Mutating a minibinder against a DUF2969 protein

The target is a DUF2969 domain-containing protein from Fructilactobacillus: MMARRKKEIEITVIDNPEDSNVRLVQINGHTIGTITQSDNRFDCVVGDSIFHEKSEEEALHQVVREYNLHQR

We start from this 80-residue minibinder: HNPPYTAIINLDIVERDKVARVKAVARFTQSPEATLEIKARYRKKDGKVRLLSPKVRKKGVPDSWIPILLDGAASDILHQ

The predicted pose of the binder on its target:
Amino acid sequence: MMARRKKEIEITVIDNPEDSNVRLVQINGHTIGTITQSDNRFDCVVGDSIFHEKSEEEALHQVVREYNLHQR
Amino acid sequence: HNPPYTAIINLDIVERDKVARVKAVARFTQSPEATLEIKARYRKKDGKVRLLSPKVRKKGVPDSWIPILLDGAASDILHQ
């Protein structure tokens, strides 16, 4: 028996228009977390979790990973 | 500051004779010639998805996008 499905996932990072140091992370148009830059540090928030990363890319990875772990 | 960006990830998930595979292809609106493709087998057990032996093809994309794509694909498989 073969089962096949196709799906599209859109990950979007946009600036917060009220604070240029904050970026909104969206999956399929829904904001799931934020990344805040201060100096050489990127802090990301996903639900109730806060993480500290050394680059924006690592912060984005953590947001997607944390979303994955808590979405059931 | 990096400009706003979008990654579109297309997943093709096939289960055949107890073999489960995913192909994930990302496109980037700010870099339309950038390519990232991952193929992997997967296992779903104990509320977790594990991608096995991923094979990656990429051009014009930072390596950091590989785990992002892997985690996105795993999330979709887990929550279907």

The site has two parts. The binder's first strand pairs with a target strand, making backbone hydrogen bonds from target Ala3 to Val13. Beside it, the binder's helix lies against a target helix bearing Leu60, His61, Arg65 and Asn68, while binder Asp76 reaches across to target Arg5 and Lys7. Every structure and effect described here comes from prediction rather than measurement. Each trial mutates the best design so far, which we call the reference, and is compared with it.

We begin with A7I, and predicted affinity rises sharply. Binder position 7 sits in the pairing strand, where alanine and isoleucine both make a backbone hydrogen bond with target Ile11. Binder Thr6 gains a hydrogen bond to target Thr12, while some packing elsewhere is lost. These contacts hardly explain so large a gain, but a branched, hydrophobic side chain suits a strand and may steady the pairing. This becomes the reference.

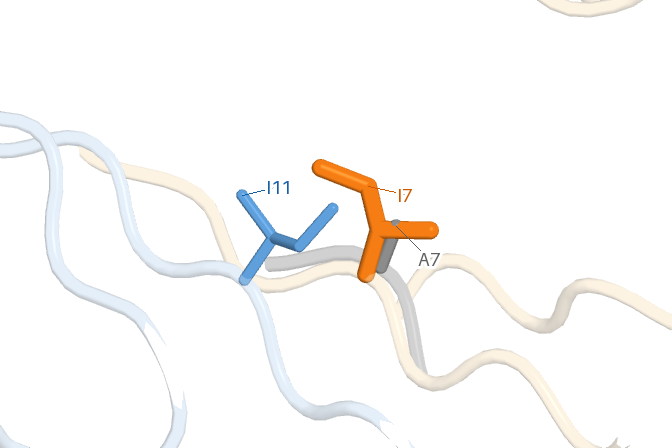
A7I beside target Ile11, with the old side chain gray, the new one orange and the target residue blue. Only one of the repeated predictions is pictured each time, with dashes for its possible hydrogen bonds; the text follows the consensus of the predictions, so the two can differ.

Next comes G72I, in the binder's helix, which the calculation strongly disfavors. Glycine only grazes target Asn68, and with isoleucine the binder can no longer be placed reliably. Perhaps the added bulk fits poorly among its present neighbors. The reference stays.

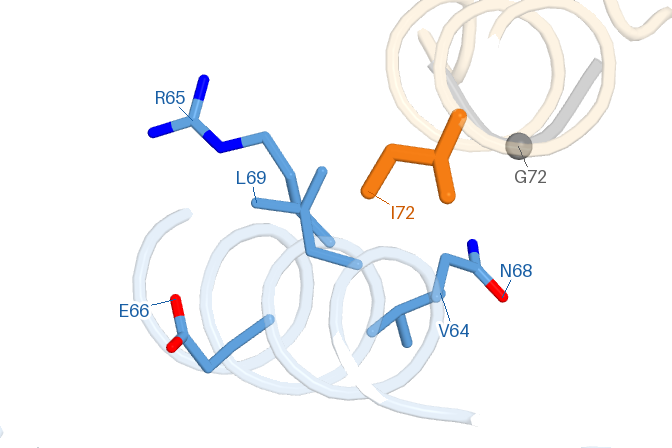
G72I laid onto the reference pose, near target Val64, Arg65 and Asn68.

The third trial combines D71Y with G72I, and predicted affinity rises. Binder Asp71 hydrogen-bonds to target His61; the tyrosine instead bonds to the backbone of target Arg65 and rests against Arg65, Asn68 and Leu69. Binder Ile72 now meets target Val64. Since G72I alone does badly, the tyrosine makes the difference, possibly by seating the helix so that isoleucine fits. We carry both mutations forward.

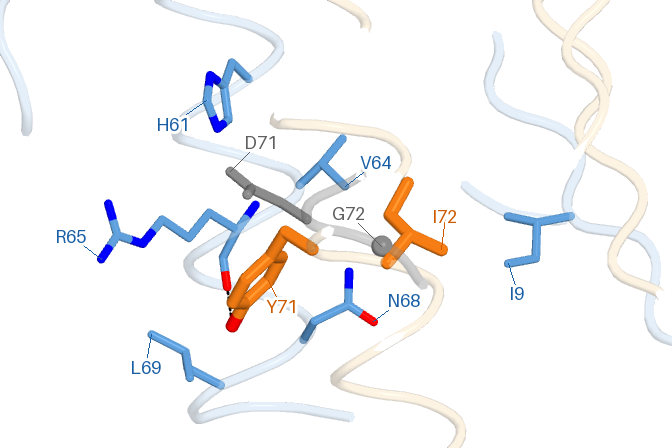
D71Y and G72I with target His61, Val64, Arg65, Asn68 and Leu69.

With R16E, predicted affinity falls steeply. Binder Arg16, at the end of the pairing strand, only brushes target Met1 and Met2, yet the glutamate variant yields no dependable complex. Such faint contacts do not explain the loss, and we keep arginine.

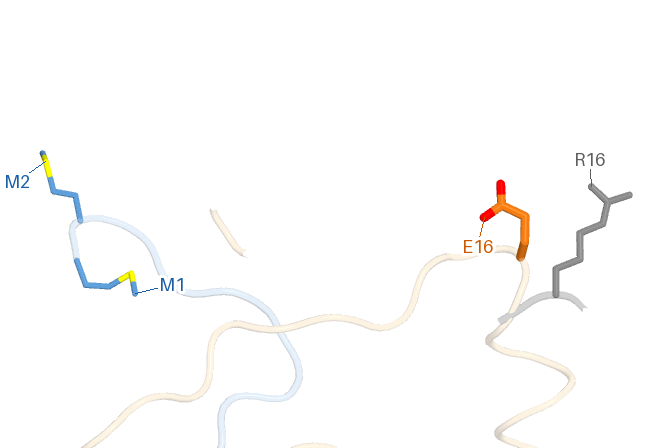
R16E near target Met1 and Met2.

Y5M leaves predicted affinity about where it is. Like tyrosine, methionine pairs through its backbone with target Val13 and leans against it, so the ring seems dispensable. Binder Pro4 loses touch with target Ile14, and binder Thr6 loses its bond to target Thr12. Tyrosine stays.

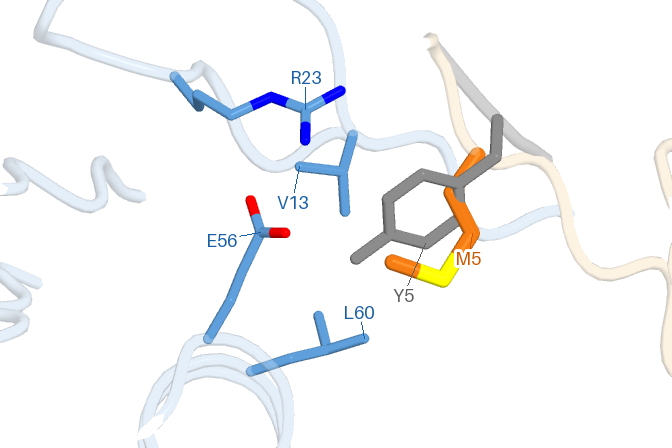
Y5M among target Val13, Arg23, Glu56 and Leu60.

For D17L, the calculation shows no real preference. Binder Asp17, in the loop after the pairing strand, scarcely reaches target Met1, and leucine finds no lasting partner. New interactions elsewhere, including a salt bridge from binder Glu15 to target Arg5, bring no net benefit, so the reference stands.

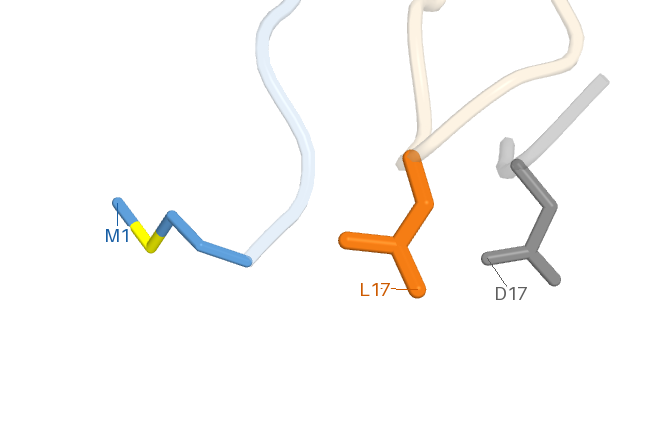
D17L beside target Met1.

Now we take I9N together with D76Q, and predicted affinity drops sharply. In the reference, binder Ile9 pairs with the target's own Ile9, and binder Asp76 forms salt bridges with target Arg5 and Lys7. The variant has no trustworthy placement. Asparagine may weaken the strand, and glutamine removes a charge, but we cannot separate their effects. Neither is kept.

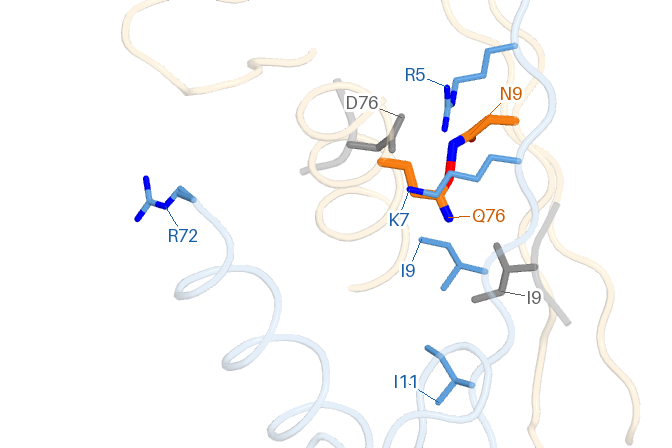
I9N and D76Q with target Arg5, Lys7, Ile9 and Ile11.

I13E is heavily disfavored by the calculation. Binder Ile13 bonds to the backbone of target Arg5 and also lies against that residue. You might expect glutamate to welcome a neighboring arginine, yet the modelled complex becomes uncertain. Nonpolar contact or strand stability may matter more here than opposite charges, and isoleucine remains.

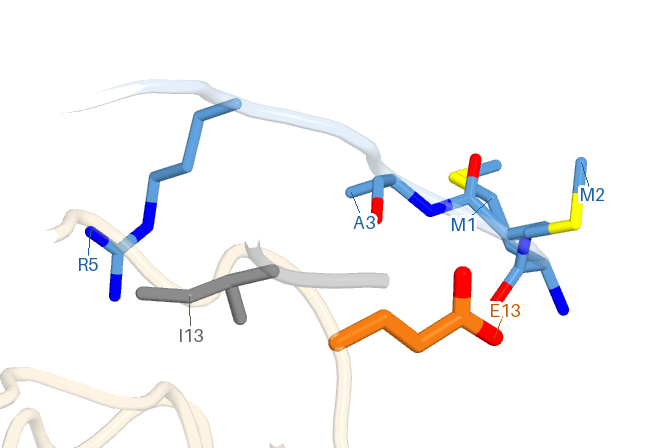
I13E laid onto the reference pose, near target Met2, Ala3 and Arg5.

On making Y71P, we see a large fall in predicted affinity. The mutation removes the ring that covers target Arg65, Asn68 and Leu69, and no reliable arrangement emerges. Proline also lacks the backbone hydrogen a helix needs, so it may distort the binder itself. We discard it.

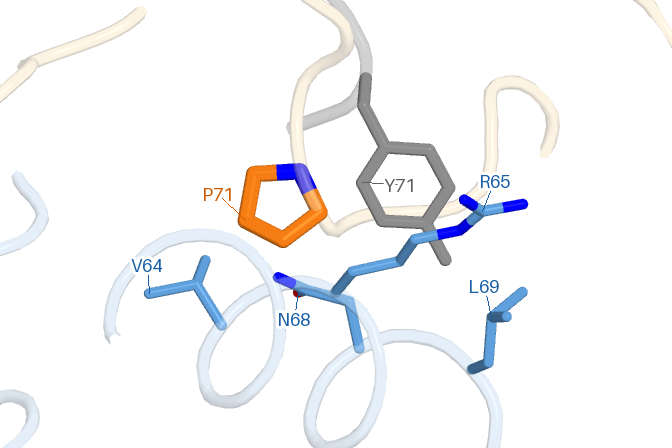
Y71P laid onto the reference pose, beside target Val64, Arg65, Asn68 and Leu69.

The next trial pairs I7T with Y71D, and the calculation strongly disfavors it. In the current reference, binder Ile7 nestles against target Ile11 and binder Tyr71 spans the target helix. Both become smaller and more polar, and the binder's position is left unresolved. Either could be responsible, although aspartate beside binder Ile72 recreates the combination seen in the second trial. The reference holds.

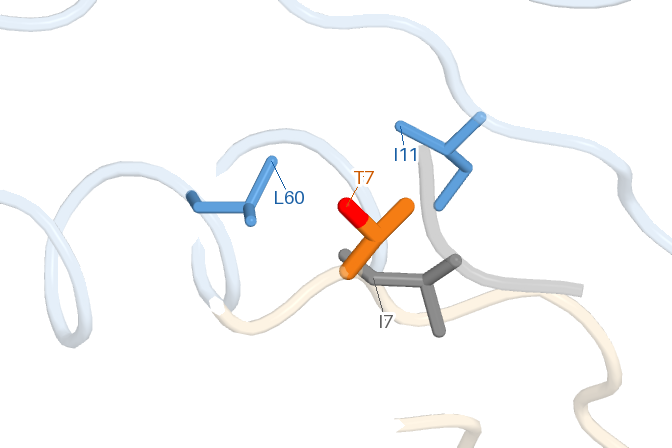
I7T with target Ile11 and Leu60.

L11R makes little difference to predicted affinity. The backbone bond to target Lys7 survives, and the longer arginine stretches along target Lys7, Glu8 and Ile9. Meanwhile binder Asp76 loses its salt bridge to target Arg5, and binder Gln80 its hydrogen bond to the same residue. Gains and losses may cancel, and we retain leucine.

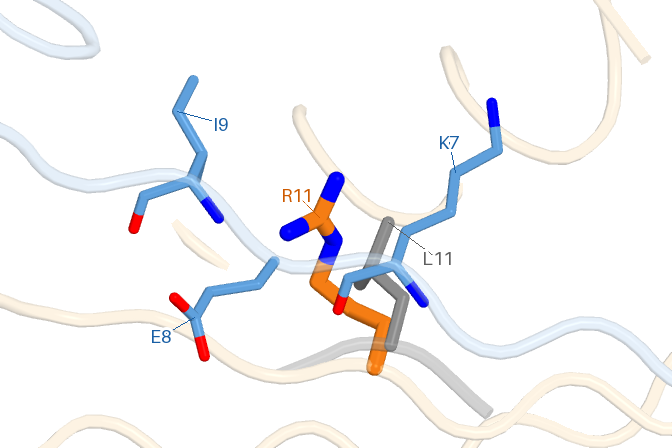
L11R alongside target Lys7, Glu8 and Ile9.

At the same position, L11F is essentially neutral in the calculation. Phenylalanine keeps the backbone bond and adds contact with target Lys7 and Ile9, while some polar links disappear, including the salt bridge from binder Asp12 to target Arg4. This position seems to accept quite different side chains as long as the backbone pairs. The reference is unchanged.

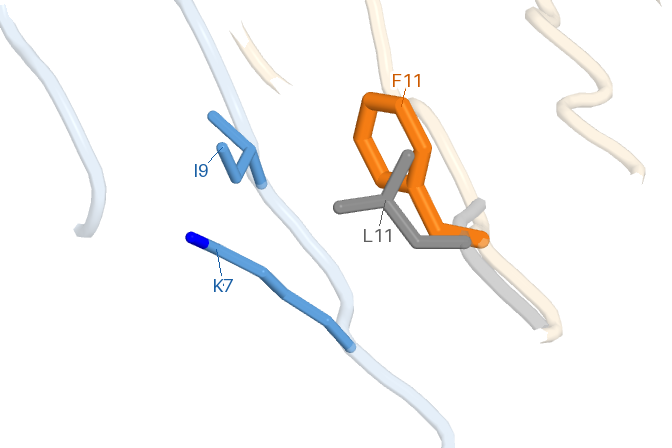
L11F next to target Lys7 and Ile9.

When I13Q and D76Y are made together, predicted affinity falls. Binder Gln13 preserves isoleucine's contacts with target Arg5 and adds a hydrogen bond. Binder Tyr76 trades the salt bridges to target Arg5 and Lys7 for packing against them and a bond to the backbone of target Lys6. The cost could come from the lost charge or the more polar strand, and neither mutation goes forward.

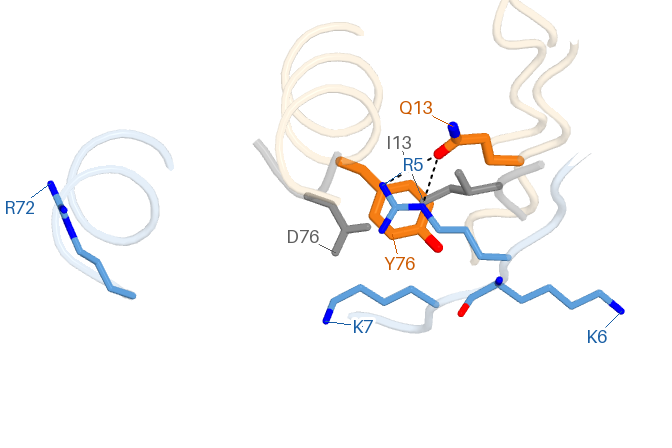
I13Q and D76Y with target Arg5, Lys6 and Lys7.

Y71R lowers predicted affinity. Arginine touches target His61 and Arg65, but gives up tyrosine's hydrogen bond and its reach to target Asn68 and Leu69. It also brings a positive charge close to target Arg65, so repulsion probably adds to the lost packing. We stay with tyrosine.

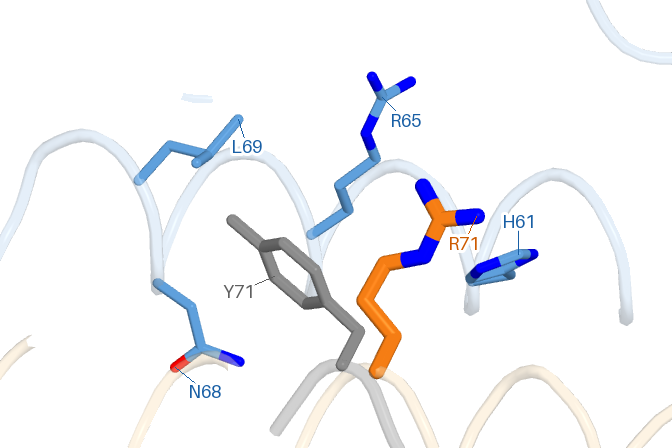
Y71R facing target His61, Arg65, Asn68 and Leu69.

Back on the strand, I13R sends predicted affinity far down. Where isoleucine sits against target Arg5, arginine gives no credible docking. Repulsion is plausible, but glutamate does badly here too, so the simpler inference is that this position prefers an uncharged, strand-forming side chain. The mutation is dropped.

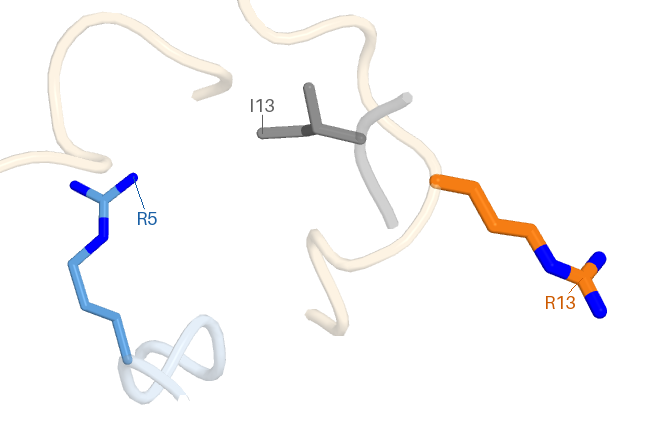
I13R beside target Arg5.

P32E, in a binder loop, is favored by the calculation. Neither proline nor glutamate makes persistent contact with the target, though binder Ile68 gains contact with target Arg65. The effect may be indirect, and the contacts do not establish its cause. This design becomes the reference.

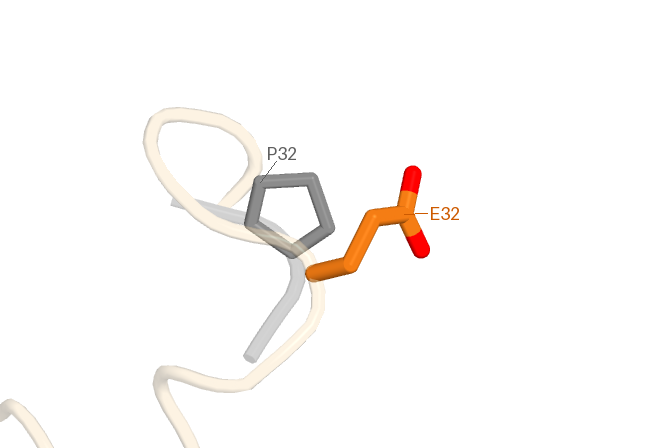
P32E, with no target residue close enough to be drawn.

With F28Y and I68A together, predicted affinity falls a long way. Binder position 28, on the second strand, has no stable target contact in either form. In the helix, shortening binder Ile68 keeps contact with target His61 but loses Arg65. Binder Tyr71 also loses its bond to target Arg65 and its contact with Asn68. That suggests looser helix packing, although F28Y could disturb the fold. We keep neither.

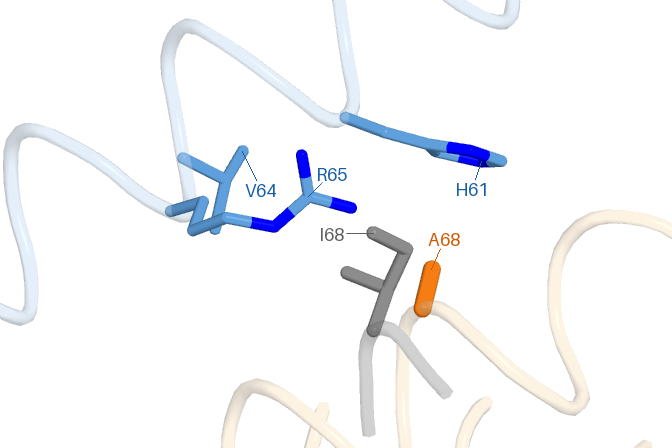
I68A opposite target His61, Val64 and Arg65.

Combining S75D with D76F leaves predicted affinity roughly level. Binder Asp75 still touches target Asn68, without serine's hydrogen bond. Binder Phe76 lies along target Arg5 and Lys7 in place of the salt bridges, so those bridges appear replaceable, at least with a new aspartate next door. The reference stays as it is.

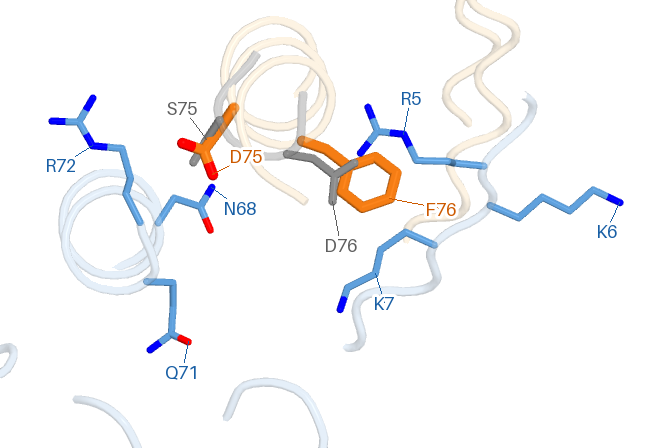
S75D and D76F with target Arg5, Lys7 and Asn68.

The best design overall carries A7I, P32E, D71Y and G72I, and its predicted affinity is far above that of the start, with a confidently modelled interface. Here is its sequence: HNPPYTIIINLDIVERDKVARVKAVARFTQSEEATLEIKARYRKKDGKVRLLSPKVRKKGVPDSWIPILLYIAASDILHQ

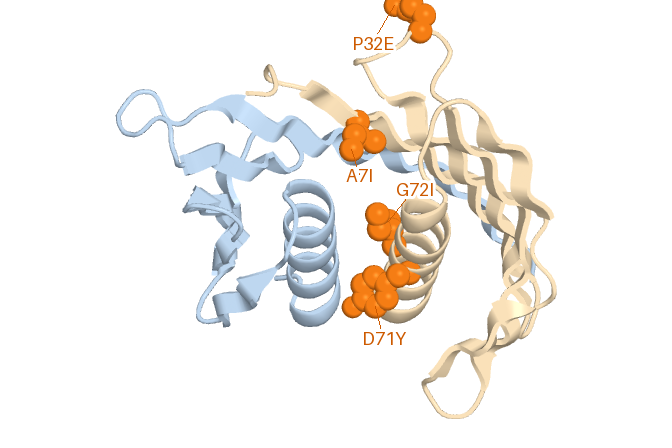
The final complex, with the target pale blue, the binder pale orange and the side chains changed from the start as orange spheres.

So what does this target want? The predictions favor a binder strand that pairs with target Ala3 through Val13, with branched hydrophobic residues at binder positions 7 and 13, and perhaps 9. Positions 5 and 11 are more forgiving. On the binder's helix, they favor tyrosine at 71 against target Arg65 and Asn68, accompanied by isoleucine at 72 against target Val64 and probably a bulky hydrophobic residue at 68. Binder Asp76 complements target Arg5 and Lys7, though it is not the only workable choice. Binder Arg16 and Glu32 are preferred for reasons the contacts leave open. The predictions argue against either charge at binder position 13, glutamate at 16, proline or arginine at 71, and aspartate at 71 beside isoleucine at 72.